# A nanobody against a bacterial dehydratase

Let's begin with an arginine. It sits on a helix of our target, a putative bacterial pterin-4-alpha-carbinolamine dehydratase, offering a positive charge at the end of a long, greasy stem. Our binder is a nanobody. Every structure and outcome here is a model's prediction, plausible but untested.

Target: MTDLARQHCTSLPAGTPPLAIAQWQALQAQLDAAWQVVDGHHLRRAYRLPDFASGLALVNRIGALAEAEDHHPDLLLAWGRVEVTLWTHSVGGLSMNDFILAAHIDRLAP

Starting nanobody: QVQLVESGGGLVQVGGSLRLSCVVSGSFSKFSIMGWYRQAPGKRREMVADIVLEIFPNYAGSVKGRFTISRDNAKKTSYLQMNNVKPEDTGVYYCRLLGRDDYWGQGTQVTVSS

Modelled complex:
Amino acid sequence: MTDLARQHCTSLPAGTPPLAIAQWQALQAQLDAAWQVVDGHHLRRAYRLPDFASGLALVNRIGALAEAEDHHPDLLLAWGRVEVTLWTHSVGGLSMNDFILAAHIDRLAP
Amino acid sequence: QVQLVESGGGLVQVGGSLRLSCVVSGSFSKFSIMGWYRQAPGKRREMVADIVLEIFPNYAGSVKGRFTISRDNAKKTSYLQMNNVKPEDTGVYYCRLLGRDDYWGQGTQVTVSS
């Protein structure tokens, strides 16, 4: 598998199944260690930040990458915390697009 | 093919000002993050500032209040206005365009002298 951050999100064929456990385990190994797979269903990463403004800045930077790839996370912004959740509704779980966008997000400066 | 060309580096006295520019040639999206990074000898490259769209800047704590990032999407250009420079601002400054792909400039040297 090539570098995820060099790949791009694409439209998925109708009926595309969620990634199997062996598939997403291999992909997760390419991401920052802070990413977790929850219930075999979604990726999640939490960020701790010193204030609300820092979190808002991070959300805007993640939003820009999501718009560039036309694949969008759920974003939770709270004082001192941002949580990013990625899954693919049309698939009902994890797809390649979730891991590709997570890899793009990993390119953001800490 | 995308290229980033930095300009405006050079020698500046402590407390002085310098303005860096980065022009993008080739493919450009307003959703790309434009940024400035720097690397001092023996240190890791660190983020100085970046900006989303023309209105959402973000700064490293060490430069906040002294440096201003801006961008002009029509000219595919980002600017770093460096004011009240300090010796620790010395380093090679790199322009970055981060969007669908991740592009870096060749770097421009900034040297702060007393």

Numbering is sequential along each chain, with no antibody scheme. That arginine is the target's Arg61, and it initially forms a salt bridge with the binder's Asp50. The site continues through helical Ala64, Leu65 and Ala68, and includes Arg107 on another helix and His8 in a loop. Each mutant is made from, and compared with, the best design so far, which we call the parent.

## F31M/I33V

With F31M/I33V in place, predicted binding is weaker than the parent's. In CDR1, Met31 keeps the phenylalanine's contact with the target's Glu67 and adds Ala64. But where Ile33 lies against Arg61, Ala64 and Leu65, the shorter valine reaches only Arg61. Lost hydrophobic packing may be the cost, though the replacements aren't separated.

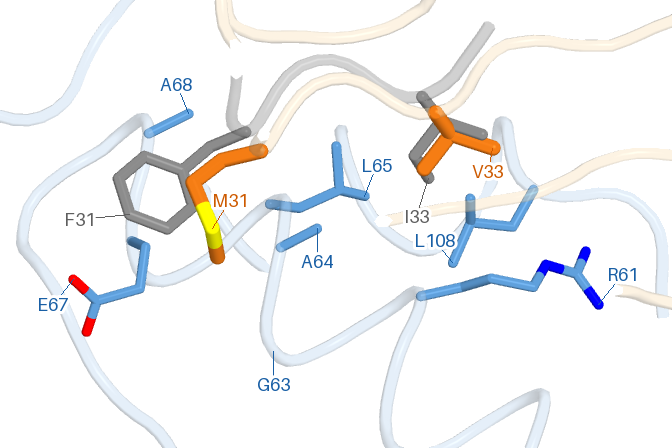
F31M/I33V near Arg61, Ala64, Leu65 and Glu67, with old side chains gray, new ones orange and target residues blue. Here and below, any dashes link polar atoms that lie close in one sampled model; the discussion ignores those that don't recur across predictions.

## V52I/N58T

V52I/N58T weakens modelled binding. In CDR2, Ile52 adds the target's Asn60 to the valine's contacts with Arg61 and Ala64. Thr58 loses the asparagine's glancing touch on Arg61, and the binder's Met47 leaves the target's Ala109. An added contact is evidently no guarantee.

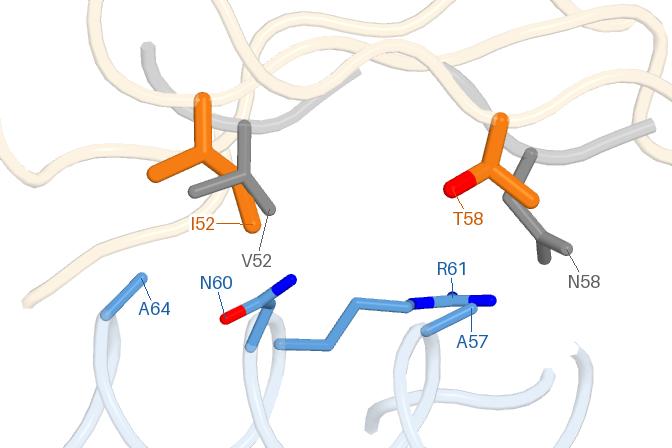
V52I/N58T beside the target's Ala57, Asn60, Arg61 and Ala64.

## F31N

Provided F31N is present, the binder's hold is expected to stay about the same. The small, polar asparagine rests against the target's Glu67 as the phenylalanine does, so an aromatic ring seems unnecessary here. We keep the parent.

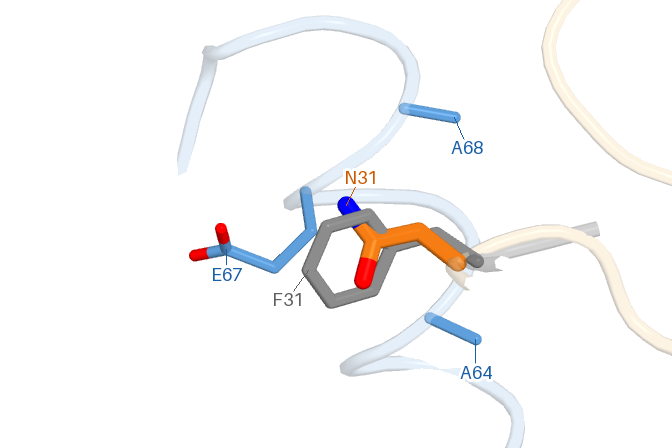
F31N with the target's Ala64, Glu67 and Ala68.

## F31K/D50W

For F31K/D50W, the predicted outcome is a large loss of affinity. The model cannot place this mutant confidently, so we have no new contacts to read. Lysine might suit the target's Glu67, but tryptophan cannot reproduce Asp50's salt bridge to Arg61.

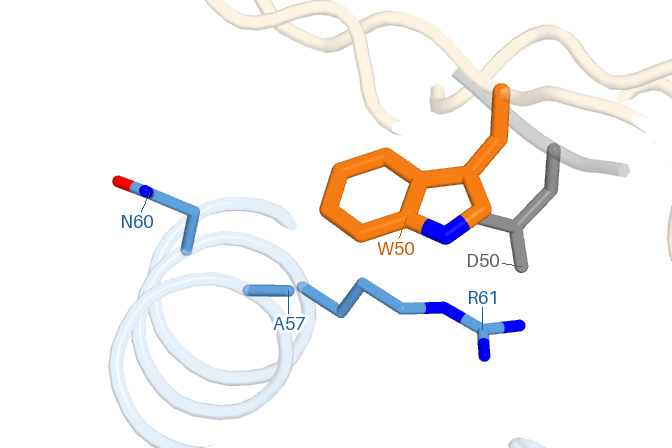
D50W near the target's Ala57, Asn60 and Arg61.

## I33N

Once I33N is made, the binder is predicted to grip far more loosely, with no reliable pose. The parent's isoleucine covers the target's Ala64, Leu65 and part of Arg61. A polar amide would probably shed water there and find little to hydrogen-bond with in return.

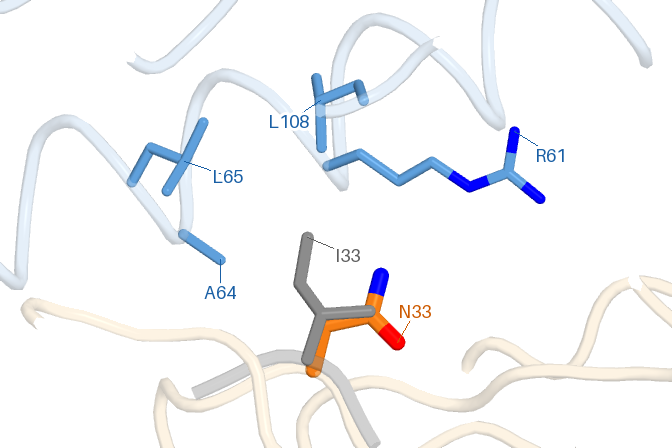
I33N facing the target's Arg61, Ala64, Leu65 and Leu108.

## F31G/D50R

If F31G/D50R is made, the binder is expected to bind much worse, and its placement becomes uncertain. Glycine removes the side chain lying against the target's Glu67, while arginine reverses the charge facing Arg61. Either could contribute.

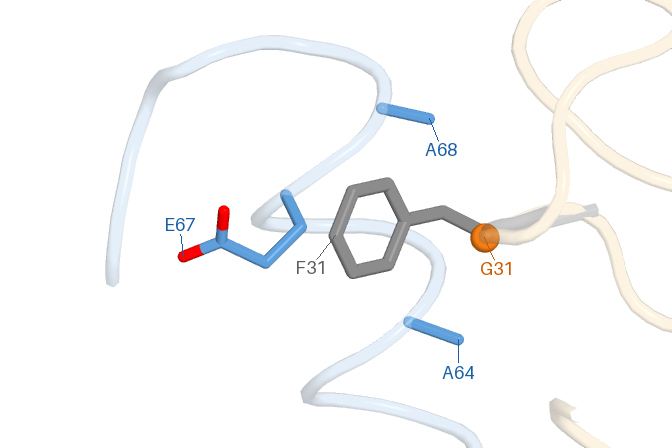
F31G near the target's Ala64, Glu67 and Ala68, with the mutant laid onto the parent's pose.

## R96D

With R96D in place, computed binding is far weaker, and no convincing complex emerges. In CDR3, Arg96 hydrogen-bonds to the backbone of the target's Arg107. An acid might look attractive near an arginine, but aspartate is short and cannot donate that bond, which probably matters more.

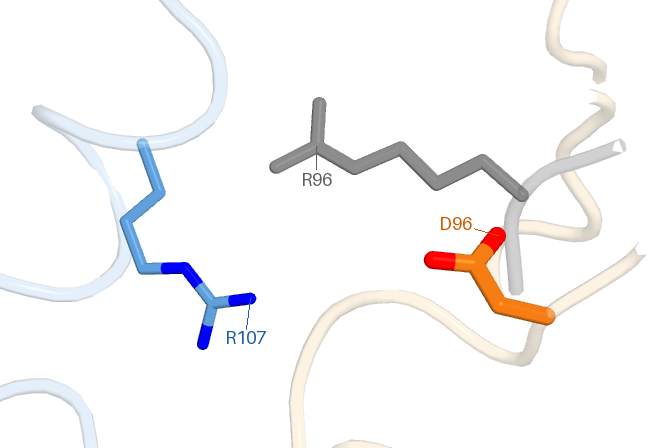
R96D beside the target's Arg107.

## D50F

D50F greatly weakens predicted binding and leaves the pose unresolved. Phenylalanine could in principle stack against the target's Arg61, but it is bulky and neutral. This single replacement suggests that a ring is no substitute for the salt bridge.

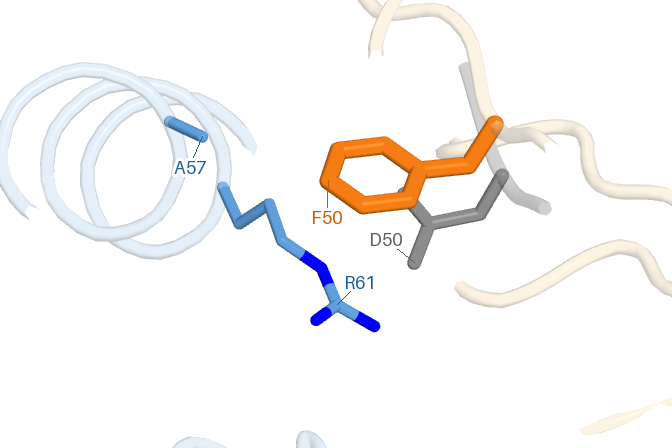
D50F near the target's Ala57 and Arg61.

## D50R

Provided D50R is present, the modelled hold loosens sharply, again without a dependable pose. A positive charge replaces the acidic partner of the target's Arg61, presumably turning attraction into repulsion. This alone would suffice to explain the F31G/D50R result.

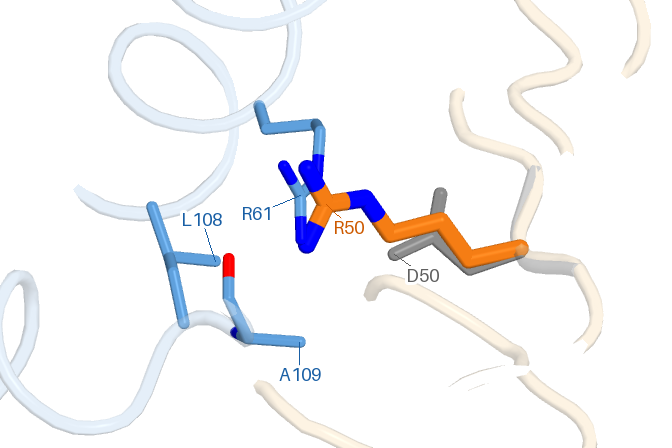
D50R near the target's Arg61, Leu108 and Ala109, with the mutant laid onto the parent's pose.

## F31I/M34E

For F31I/M34E, the prediction is a gain of affinity. Curiously, neither new CDR1 side chain touches the target steadily, and position 31 gives up Glu67. Instead, the interface shifts. The binder's Tyr37 meets the target's Pro110, Leu53 meets Ala64, and Val52 trades Ala64 for Asn60, while Met47 and Phe56 lose contacts. The benefit may be indirect; the contacts don't settle its cause. This becomes our parent.

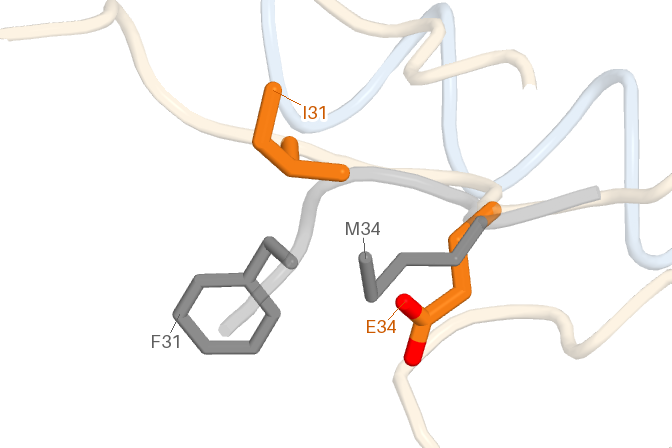
F31I/M34E, with the old binder laid onto the new pose and no target residue close enough to draw.

## R96W/R100S

Once R96W/R100S is made, the expected grip is far looser, with no trustworthy pose. Besides Arg96, we lose CDR3's Arg100, which in this parent lies against the target's His8 and Ala68, hydrogen-bonds to the Ala68 backbone and pairs with Glu69. Serine has neither its reach nor its charge, though either replacement could be responsible.

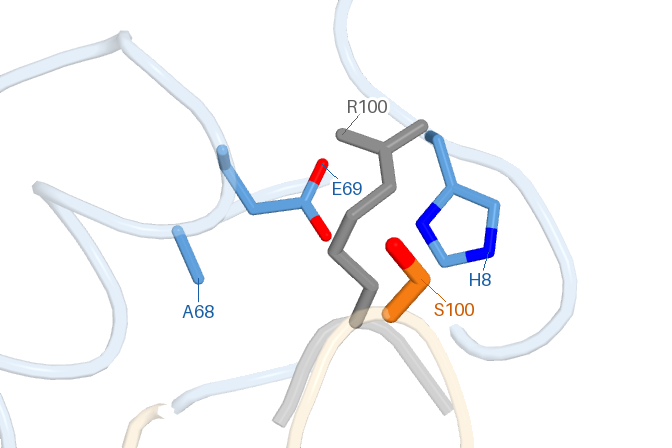
R100S near the target's His8, Ala68 and Glu69.

## V52I/R100L

If V52I/R100L is made, predicted binding is much worse, and the model finds no settled arrangement. Leucine cannot supply Arg100's hydrogen bond or its salt bridge to the target's Glu69. But Ile52, by Asn60 and Arg61, has now appeared in two losing mutants, so we can't blame the leucine alone.

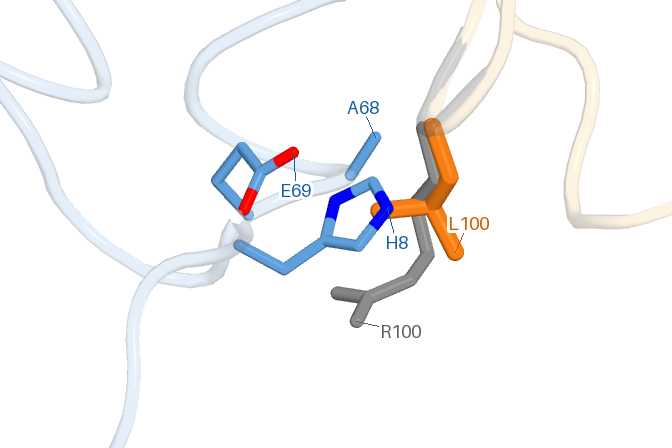
R100L alongside the target's His8, Ala68 and Glu69.

## N58D

With N58D in place, modelled binding is stronger than the parent's. The CDR2 asparagine merely rests against the target's Arg61; aspartate, almost identical in shape, forms a salt bridge with it. Arg61 now has both Asp50 and Asp58 as partners, which likely explains the gain. We carry N58D forward.

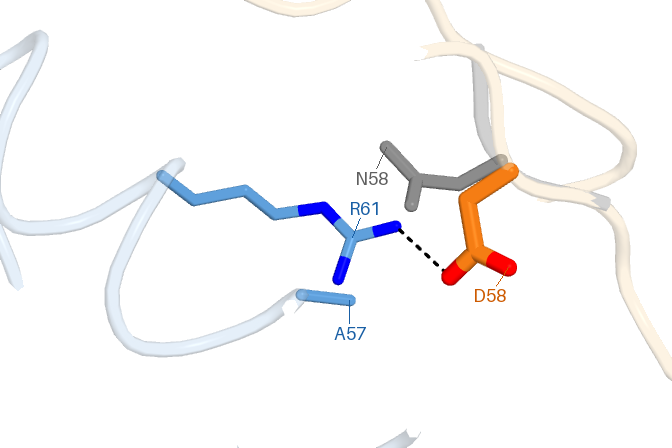
N58D beside the target's Ala57 and Arg61.

## L98M/D101T

L98M/D101T weakens computed binding. In CDR3, Met98 extends beyond the leucine's contact with the target's Leu65 to Arg107 and Leu108. However, Thr101 only grazes His8, where aspartate makes a hydrogen bond, and the binder's Arg96 sits close to the like-charged Arg107. These costs may outweigh the extra packing.

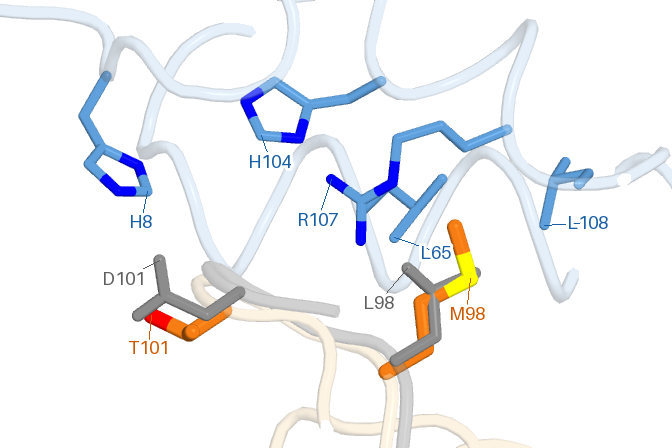
L98M/D101T among the target's His8, Leu65, His104, Arg107 and Leu108.

## V52T/L98F

Provided V52T/L98F is present, the hold is predicted to tighten. Phe98 spans the target's Leu65, Arg107 and Leu108, while Thr52 keeps Asn60 and releases Arg61. The binder's Ile31 gains Ala64 as Ile33 loses it, and Arg96 again nears Arg107's charge.

Methionine reaches the same residues as Phe98, but this time Asp101 is intact. A broad ring plausibly suits this greasy patch, and threonine the polar Asn60, so credit stays with the pair. Both enter the parent.

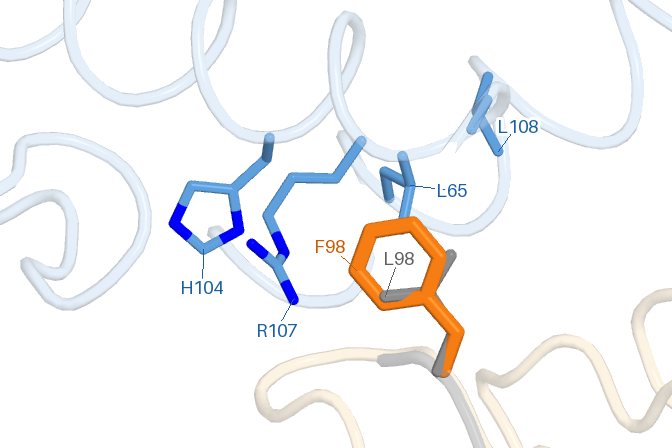
L98F against the target's Leu65, His104, Arg107 and Leu108.

## L53M

For L53M, we have a prediction of essentially unchanged affinity. Either side chain at this CDR2 position lies against the target's Ala64, whose small methyl group seems content with either hydrophobic partner. Leucine stays.

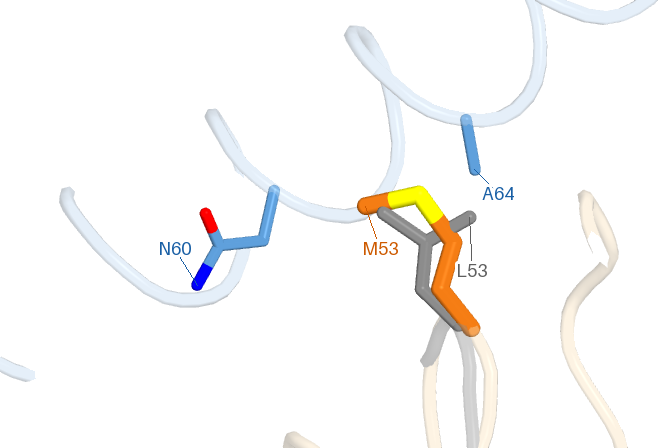
L53M near the target's Asn60 and Ala64.

## D50T/R96L

Once D50T/R96L is made, the modelled grip is far looser and the pose uncertain. Leucine would remove the like-charge pairing with the target's Arg107, but also the backbone hydrogen bond. Threonine, meanwhile, gives up a salt bridge to Arg61. Keeping Asp58 does not rescue the combination.

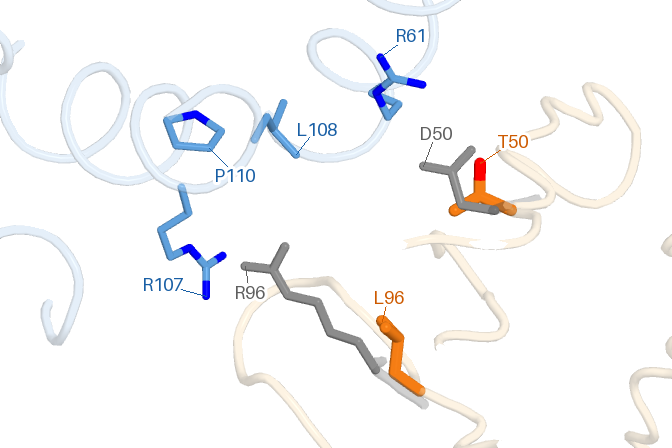
D50T/R96L near the target's Arg61, Arg107, Leu108 and Pro110.

## T52S/D58E

If T52S/D58E is made, the binder is expected to bind much worse, conservative as both replacements look. Serine only brushes the target's Asn60 and Arg61, whereas threonine sits against Asn60. Glu58 still touches Ala57 and Arg61 but loses the salt bridge. The extra methylene may misplace its charge, although the serine could share the blame.

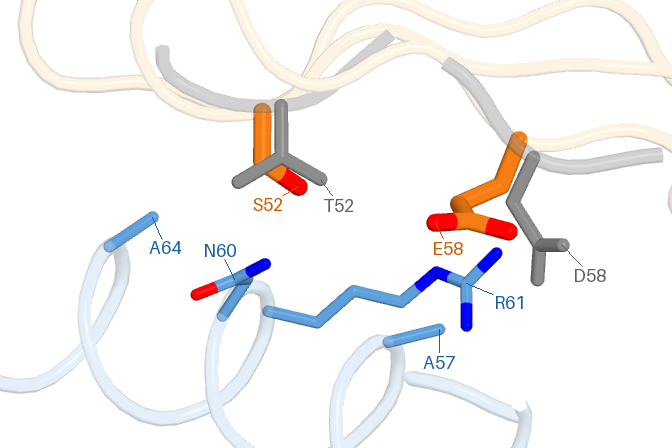
T52S/D58E beside the target's Ala57, Asn60, Arg61 and Ala64.

## I33V/F98I

With I33V/F98I in place, predicted binding is far weaker than the parent's. Val33 loses the target's Leu65, while Ile98 leaves Arg107 and only skims Leu65 and Leu108. Shrinking both side chains probably leaves this hydrophobic patch poorly covered, and small gains by the binder's Arg100 and Asp102 don't compensate.

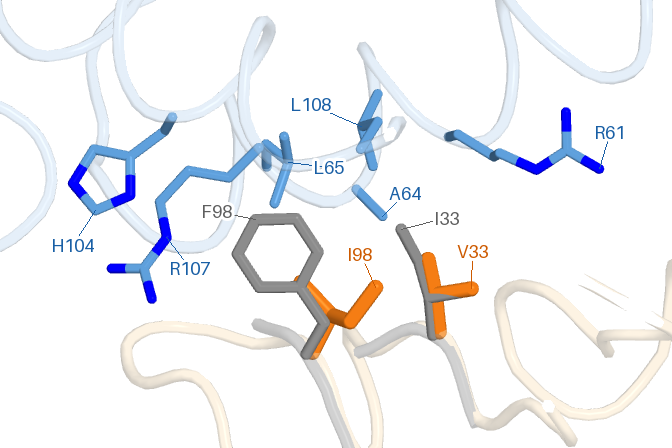
I33V/F98I around the target's Arg61, Ala64, Leu65, Arg107 and Leu108.

## What this target wants

The best design overall carries F31I/M34E/V52T/N58D/L98F. Its interface is confidently modelled, and its predicted binding is far better than the starting nanobody's.

Final nanobody: QVQLVESGGGLVQVGGSLRLSCVVSGSFSKISIEGWYRQAPGKRREMVADITLEIFPDYAGSVKGRFTISRDNAKKTSYLQMNNVKPEDTGVYYCRLFGRDDYWGQGTQVTVSS

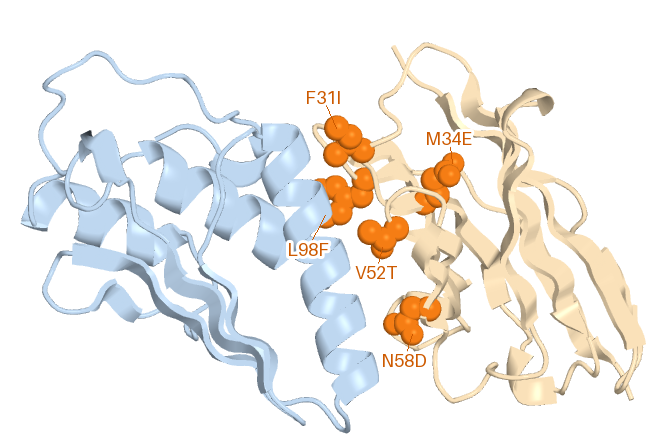
The final complex, with the target pale blue, the binder pale orange and side chains that differ from the start as orange spheres.

The predictions favor short acids around the target's Arg61, namely the binder's Asp50 and Asp58. They favor ample hydrophobic cover over Leu65, from Ile33 and from Phe98, which also reaches Leu108. In CDR3, they favor keeping Arg96 for its hydrogen bond to the Arg107 backbone, despite the like charges. Asp102 pairs with that same Arg107, and Asp101 and Arg100 meet His8, though none of these three is tested alone.

At the edges, Thr52 and Phe56 rest on the target's Asn60, and framework Tyr37 and Trp104 on Pro110. Binder positions 31 and 53 appear more forgiving.

The predictions argue against aromatic or positive side chains at binder position 50, a polar one at 33 and an acid at 96. Less directly, they discourage lengthening Asp58, shrinking Ile33 or Phe98, and giving up the charges at 100 and 101.